# Minibinder mutations at the interface with SecD

The target is preprotein translocase subunit SecD from Burkholderiales.

Target sequence: MKAEAVLPDHVNRVEIDGVSIRKGTVAAFLASARVWTDAQAAAHAREEAERDLLDTLPSLRVLGLFDVLEIRDARLRAFVDAH

Starting binder sequence: SLWKKRLKRVKLDVQGIDDEEFVDELGSAMIEALEYYIKKFKENPNDKELRKEFEEVGGFVSLVYFAFDDPGSETIKELKRVLRELFRELKKHS

Here is the predicted structure of the unmutated complex.
Amino acid sequence: MKAEAVLPDHVNRVEIDGVSIRKGTVAAFLASARVWTDAQAAAHAREEAERDLLDTLPSLRVLGLFDVLEIRDARLRAFVDAH
Amino acid sequence: SLWKKRLKRVKLDVQGIDDEEFVDELGSAMIEALEYYIKKFKENPNDKELRKEFEEVGGFVSLVYFAFDDPGSETIKELKRVLRELFRELKKHS
């Protein structure tokens, strides 16, 4: 995939190594992580956030995001490392 | 890869940092890395190892920019501008 191919505003998906990456996947990960780590969130909301986190991980790994991102929350880091 | 070692790792404190702060920290780190490599590439455009690193960091940052999709962020706007400069330099010395 040519890196420049993602710069036009109309491109919403790319494929890398058979993994489809949607525009905004990092923002989705952050939103789900905030709910998943929030002690005040309802249990159902945290369960939904967990599923959403799992959905983003293949994309984030193929991007190599965790080479530059250090997760400080130990529980979230363990979850990401386990899956 | 040497560029990964030079890129300062961003520490994500999910409960202690809002989306704007995170975008600014990650974006600034990536801008700094890109500017370093643009400078080095302009100084030594025929260095094959440097060109490989330049292509790799440009590719990585382009994908993170795409995956983040925050068009209102001033840091993300600057990141896009710097990415365009990087690709312009690569094309000049194909």

All structures and binding effects described here are computed predictions, not measurements.

## Helix 3 and neighboring contacts

The mutant F22I+A67R underperforms the starting design in silico. Originally, binder F22 rests against target L30 and L69, while A67 forms backbone hydrogen bonds with target G24, T25 and V26. Arginine may be too large for so close an approach, but the mutant cannot be placed reliably, leaving the cause open. The start remains the reference, the best design so far and the parent of the next mutant.

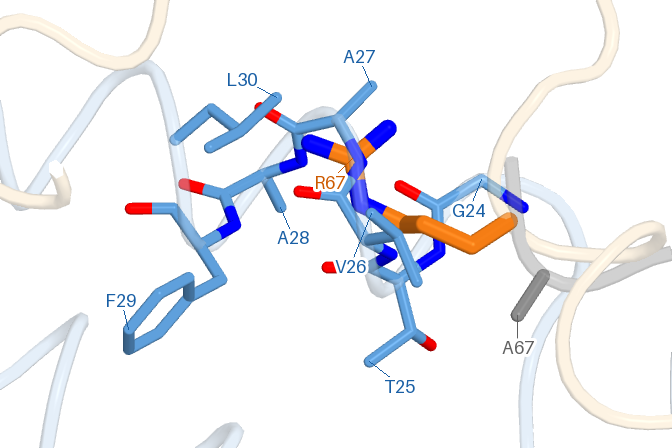
A67R is laid onto the earlier pose beside target G24–L30, with the old side chain gray, the new one orange and target residues blue. The close-ups each come from a single predicted structure, whose polar contacts are dashed; a bond that most other predictions lack is treated as absent in the text.

With F68M, predicted binding is much stronger, and this mutant becomes the reference. Both side chains reach from helix 3 to target V26, and nearby contacts rearrange modestly. Flexible methionine may fit better than a rigid ring, although the contacts do not explain the size of the effect.

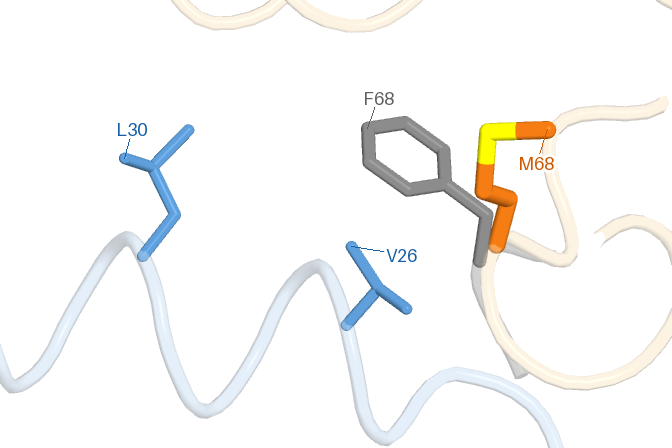
F68M is shown with target V26 and L30.

V10I+L63R leaves computed binding about level and is not kept. Binder I10 preserves the loop's backbone hydrogen bonds with target V68 and E70. Binder R63 still touches target I16 and L63 and adds a hydrogen bond to the latter's backbone, suggesting that its aliphatic stem can stand in for leucine.

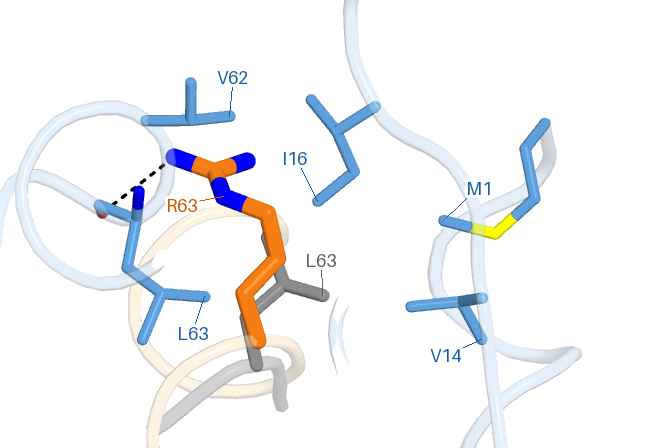
Binder L63R appears among target M1, V14, I16, V62 and L63.

L63F+F66Y brings a predicted loss. Binder F63 gains target V14 and gives up M1. Binder Y66 hydrogen-bonds to the backbone of target V11, N12 and R13, but loses phenylalanine's packing against them and against I21 and R22. The polar bonds may not repay that packing, though neither mutation is isolated here.

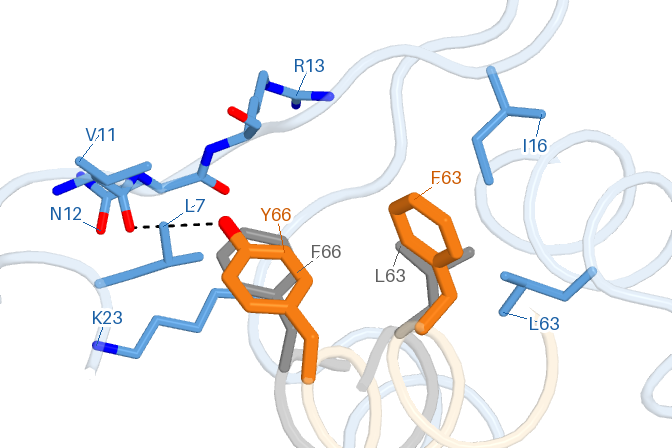
Binder L63F+F66Y is shown with target L7, V11–R13, I16, K23 and L63.

F66I alone is predicted to destabilize the complex. The binder's ring lies across a broad target patch that includes V11–V14 and I21–K23, whereas isoleucine reaches only target V6. A short, branched side chain apparently cannot cover this surface, and F66 stays.

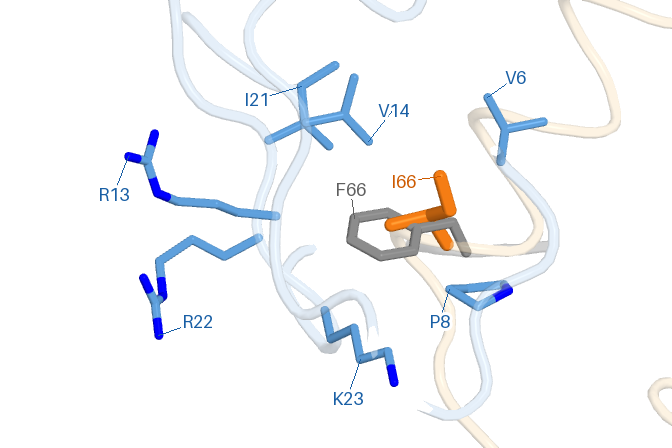
Binder F66I is drawn near target V6, P8, R13, V14 and I21–K23.

Computed binding drops sharply with V14T+A67Y. The binder shifts, and Y67 meets target L30 without alanine's backbone bonds to target G24–V26. Binder T14 keeps target A33 but loses both packing and a hydrogen bond with R34. Either disruption could contribute, and the F68M design remains the reference.

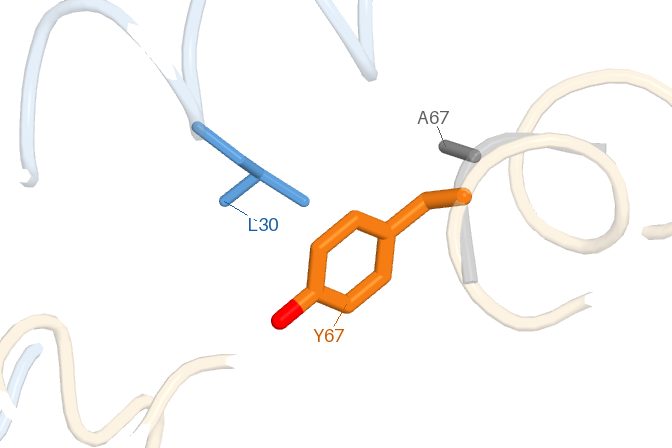
A67Y is shown near target L30, with the old binder laid onto the new pose.

## Helix 1, the following loop and the start of helix 2

Predicted binding is weaker with K4H. Binder K4, in helix 1, forms a salt bridge with target D67, while histidine makes no lasting contact. Being shorter and mostly uncharged, it is probably a poor partner for the carboxylate.

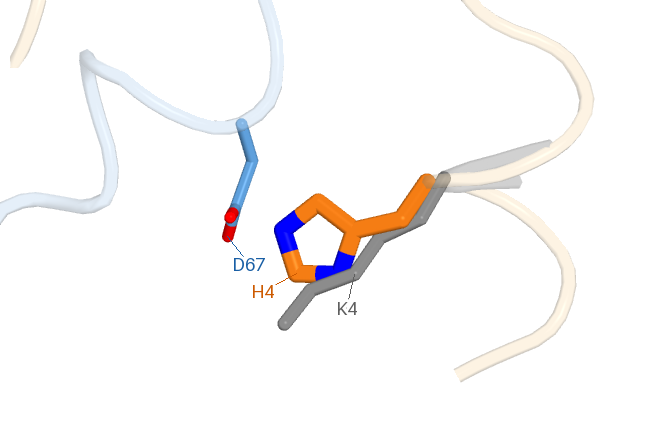
K4H is shown with target D67.

D19L underperforms the reference in silico. In helix 2, binder D19 pairs with the positive charge of target R34. Leucine trades this salt bridge for contact with target L30, and the backbone of binder V14 also loses its hydrogen bond to R34. The aspartate may therefore help position the arginine for the loop.

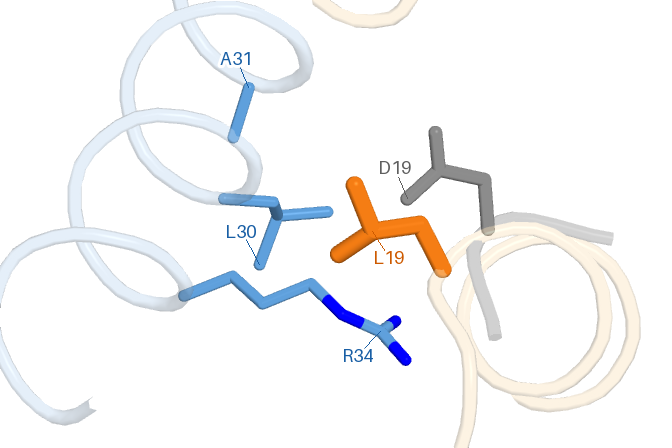
D19L appears beside target L30, A31 and R34.

For V10L, computed binding goes down. Binder V10 touches target L69 and pairs its backbone with target V68 and E70. Leucine retains only the E70 bond. Since isoleucine preserves all these contacts in V10I+L63R, branching at the β-carbon plausibly supports the extended backbone needed here.

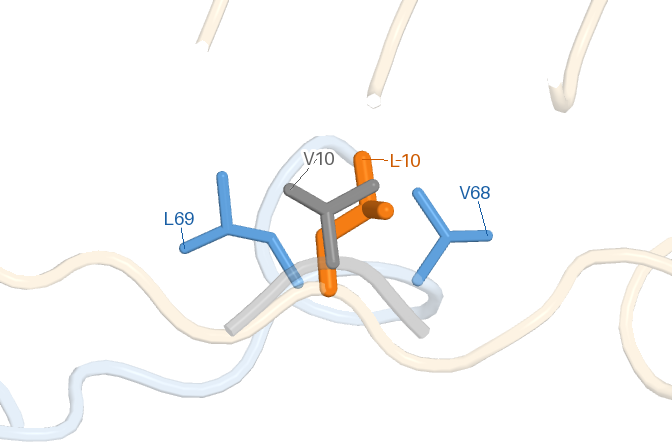
V10L is drawn with target V68 and L69.

D18T+I76L yields a predicted gain, and both mutations join F68M in the reference. Binder loop residue 18 only grazes target R34 before and after, and binder residue 76, in helix 4, has no persistent target contact in either form. Binder V14 moves its packing from target R34 to T37 and L76. These contacts neither explain the gain nor show which mutation supplies it.

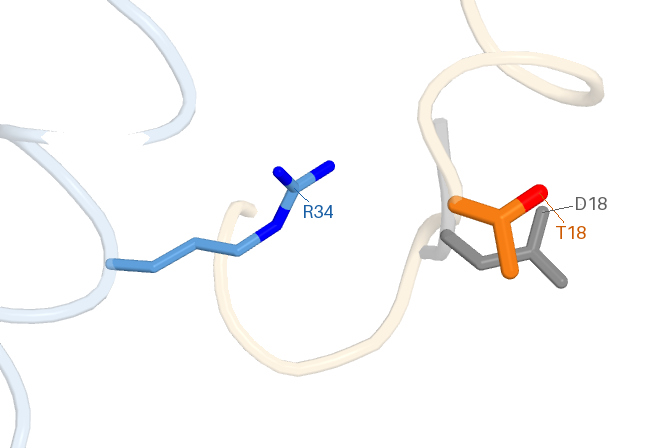
D18T is shown near target R34.

## The loop together with helices 3 and 4

L12I+L63F is predicted to stabilize the complex and becomes the reference. Binder I12 keeps the backbone bonds to target E70 and R72 and the contact with I71, while exchanging target L30 for F66 and L69. Binder F63 adds target A3, V6 and V14 to the existing I16 and L63 contacts. Fuller coverage of these hydrophobic surfaces is a plausible cause, but neither mutation can take sole credit. The result hints that F66Y is the liability in L63F+F66Y, although the backgrounds differ.

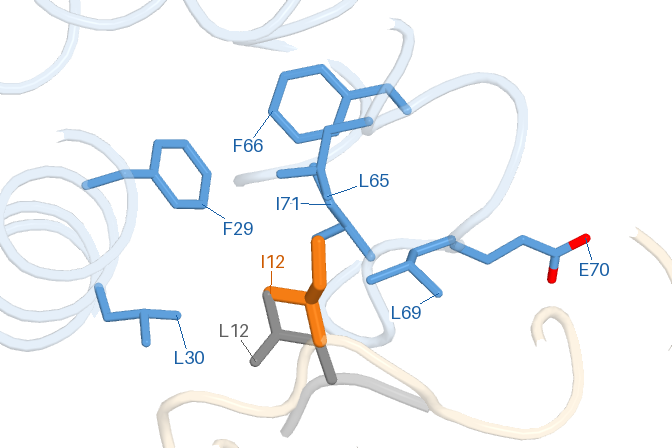
L12I appears among target F29, L30, L65, F66 and L69–I71.

D13E+S62W produces a large predicted loss. Binder E13 maintains aspartate's salt bridge with target R72. In helix 3, serine's contact with target A3 gives way to tryptophan contacts with M1, A5 and L7, and binder V14 loses its backbone bond to target R34. The bulky indole is the likelier cause, though it is not tested alone.

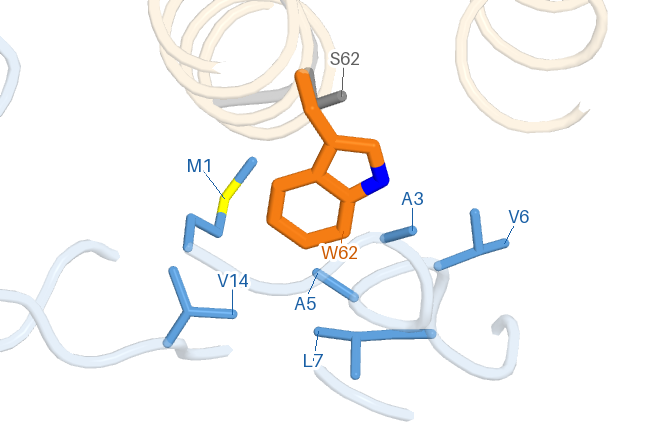
S62W is shown with target M1, A3, A5–L7 and V14.

Q15E makes essentially no difference to predicted binding, so the reference keeps glutamine. Binder Q15 hydrogen-bonds to target T37 and the backbone of R34. Glutamate still touches T37, but loses these bonds and sits near the like charge of target D73. The contacts do not explain why this costs so little.

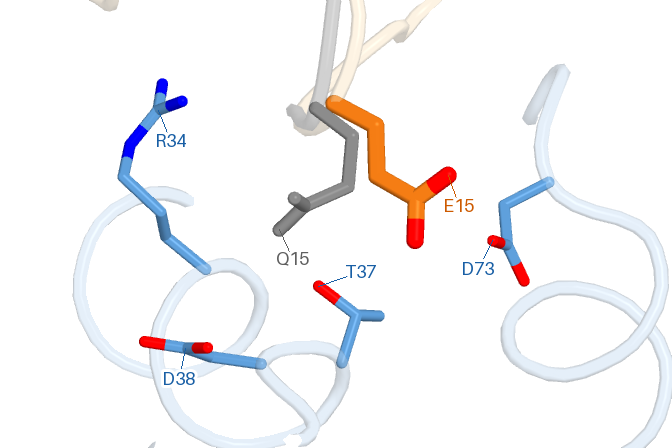
Q15E is drawn beside target R34, T37, D38 and D73.

A67W weakens predicted binding. The backbone bonds to target G24–V26 survive, and the indole adds contacts with target T25, F29, L60, L63 and L65. More contact is thus no guarantee of improvement, perhaps because fitting a large ring between closely paired chains introduces strain.

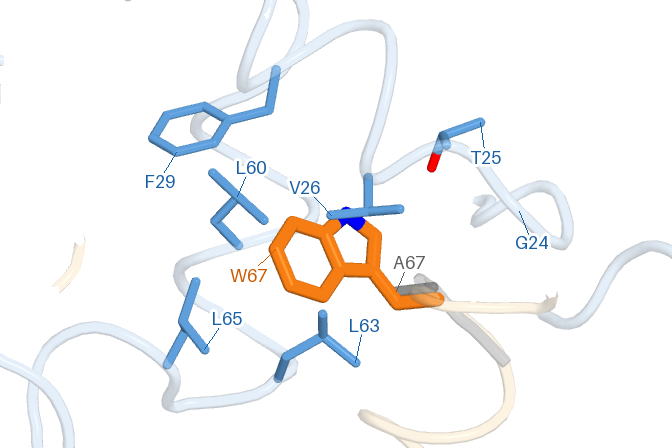
A67W appears with target G24–V26, F29, L60, L63 and L65.

Q15G+F87Y underperforms in silico. Glycine loses glutamine's hydrogen bonds and only brushes the target, while binder Y87, in helix 4, keeps target E4 and L7 but loses A3. Because Q15E sheds the same bonds without penalty, lost packing on target T37, a looser loop or the added hydroxyl are more plausible causes.

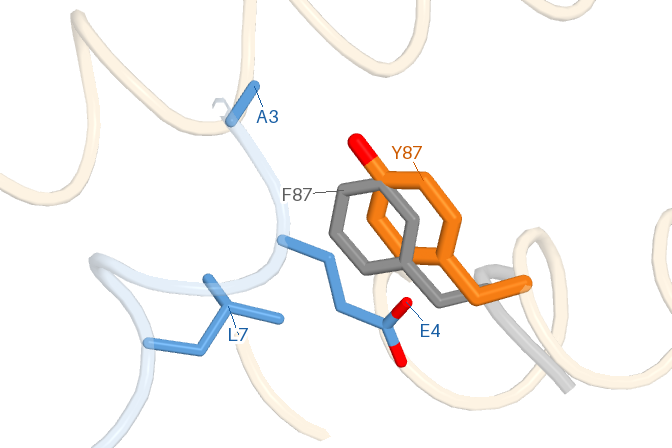
F87Y is shown with target A3, E4 and L7.

With V14M+Q15E, predicted binding is much weaker. Binder M14 reaches target T37 and L76, but loses valine's contact with L30 and its backbone bond to R34. Binder E15 no longer holds any stable contact. As Q15E alone is neutral in the same reference, the longer methionine probably displaces the loop, by itself or together with glutamate.

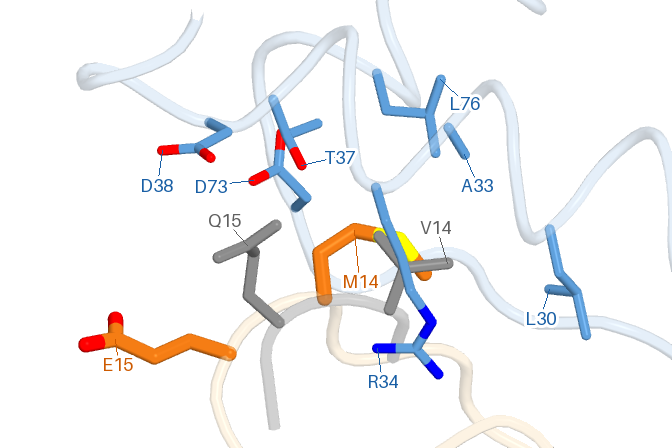
Binder V14M+Q15E is drawn among target L30, A33, R34, T37, D38, D73 and L76.

## The complete interface

The best design carries L12I+D18T+L63F+F68M+I76L. Its predicted binding is much stronger than that of the start, and its interface is modelled with confidence.

Final binder sequence: SLWKKRLKRVKIDVQGITDEEFVDELGSAMIEALEYYIKKFKENPNDKELRKEFEEVGGFVSFVYFAMDDPGSETLKELKRVLRELFRELKKHS

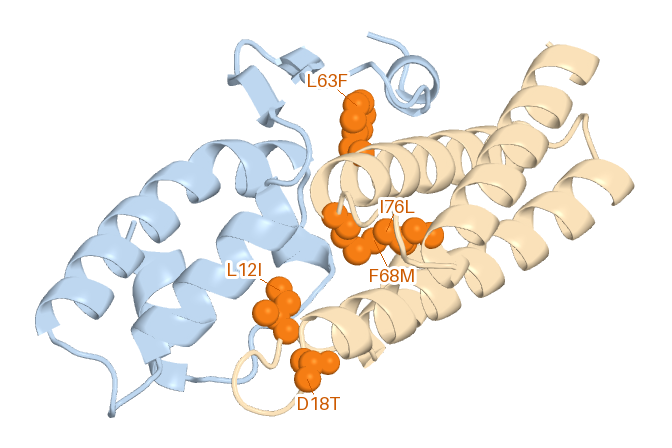
The final complex shows the target in pale blue and the binder in pale orange, with side chains that differ from the start as orange spheres.

The predictions favor a binder that pairs its backbone with target G24–V26 and E70–R72 and surrounds those bonds with well-sized hydrophobic groups. On binder helix 3, this means phenylalanine at 66 for the broad patch around target V14 and I21, a small alanine at 67, and methionine over phenylalanine at 68. Position 63 appears more tolerant, with phenylalanine covering the widest surface.

In the binder's loop, the predictions favor β-branched hydrophobic residues at 10 and 14, and isoleucine at 12 in combination with F63. They also favor aspartate at 19, opposite target R34, and lysine over histidine at 4, although the final model places that lysine against target V68 without its earlier salt bridge. Helix 4 completes the modelled interface, with F87 against target A3, E4 and L7, and K80 and K91 pairing with target D9 and E4.

The computed results argue against bulk at binder position 67, replacing F66, leucine at 10 and trading the charge at 19 for leucine. Large residues at 14 and 62 also look unfavorable, though that evidence comes only from double mutants.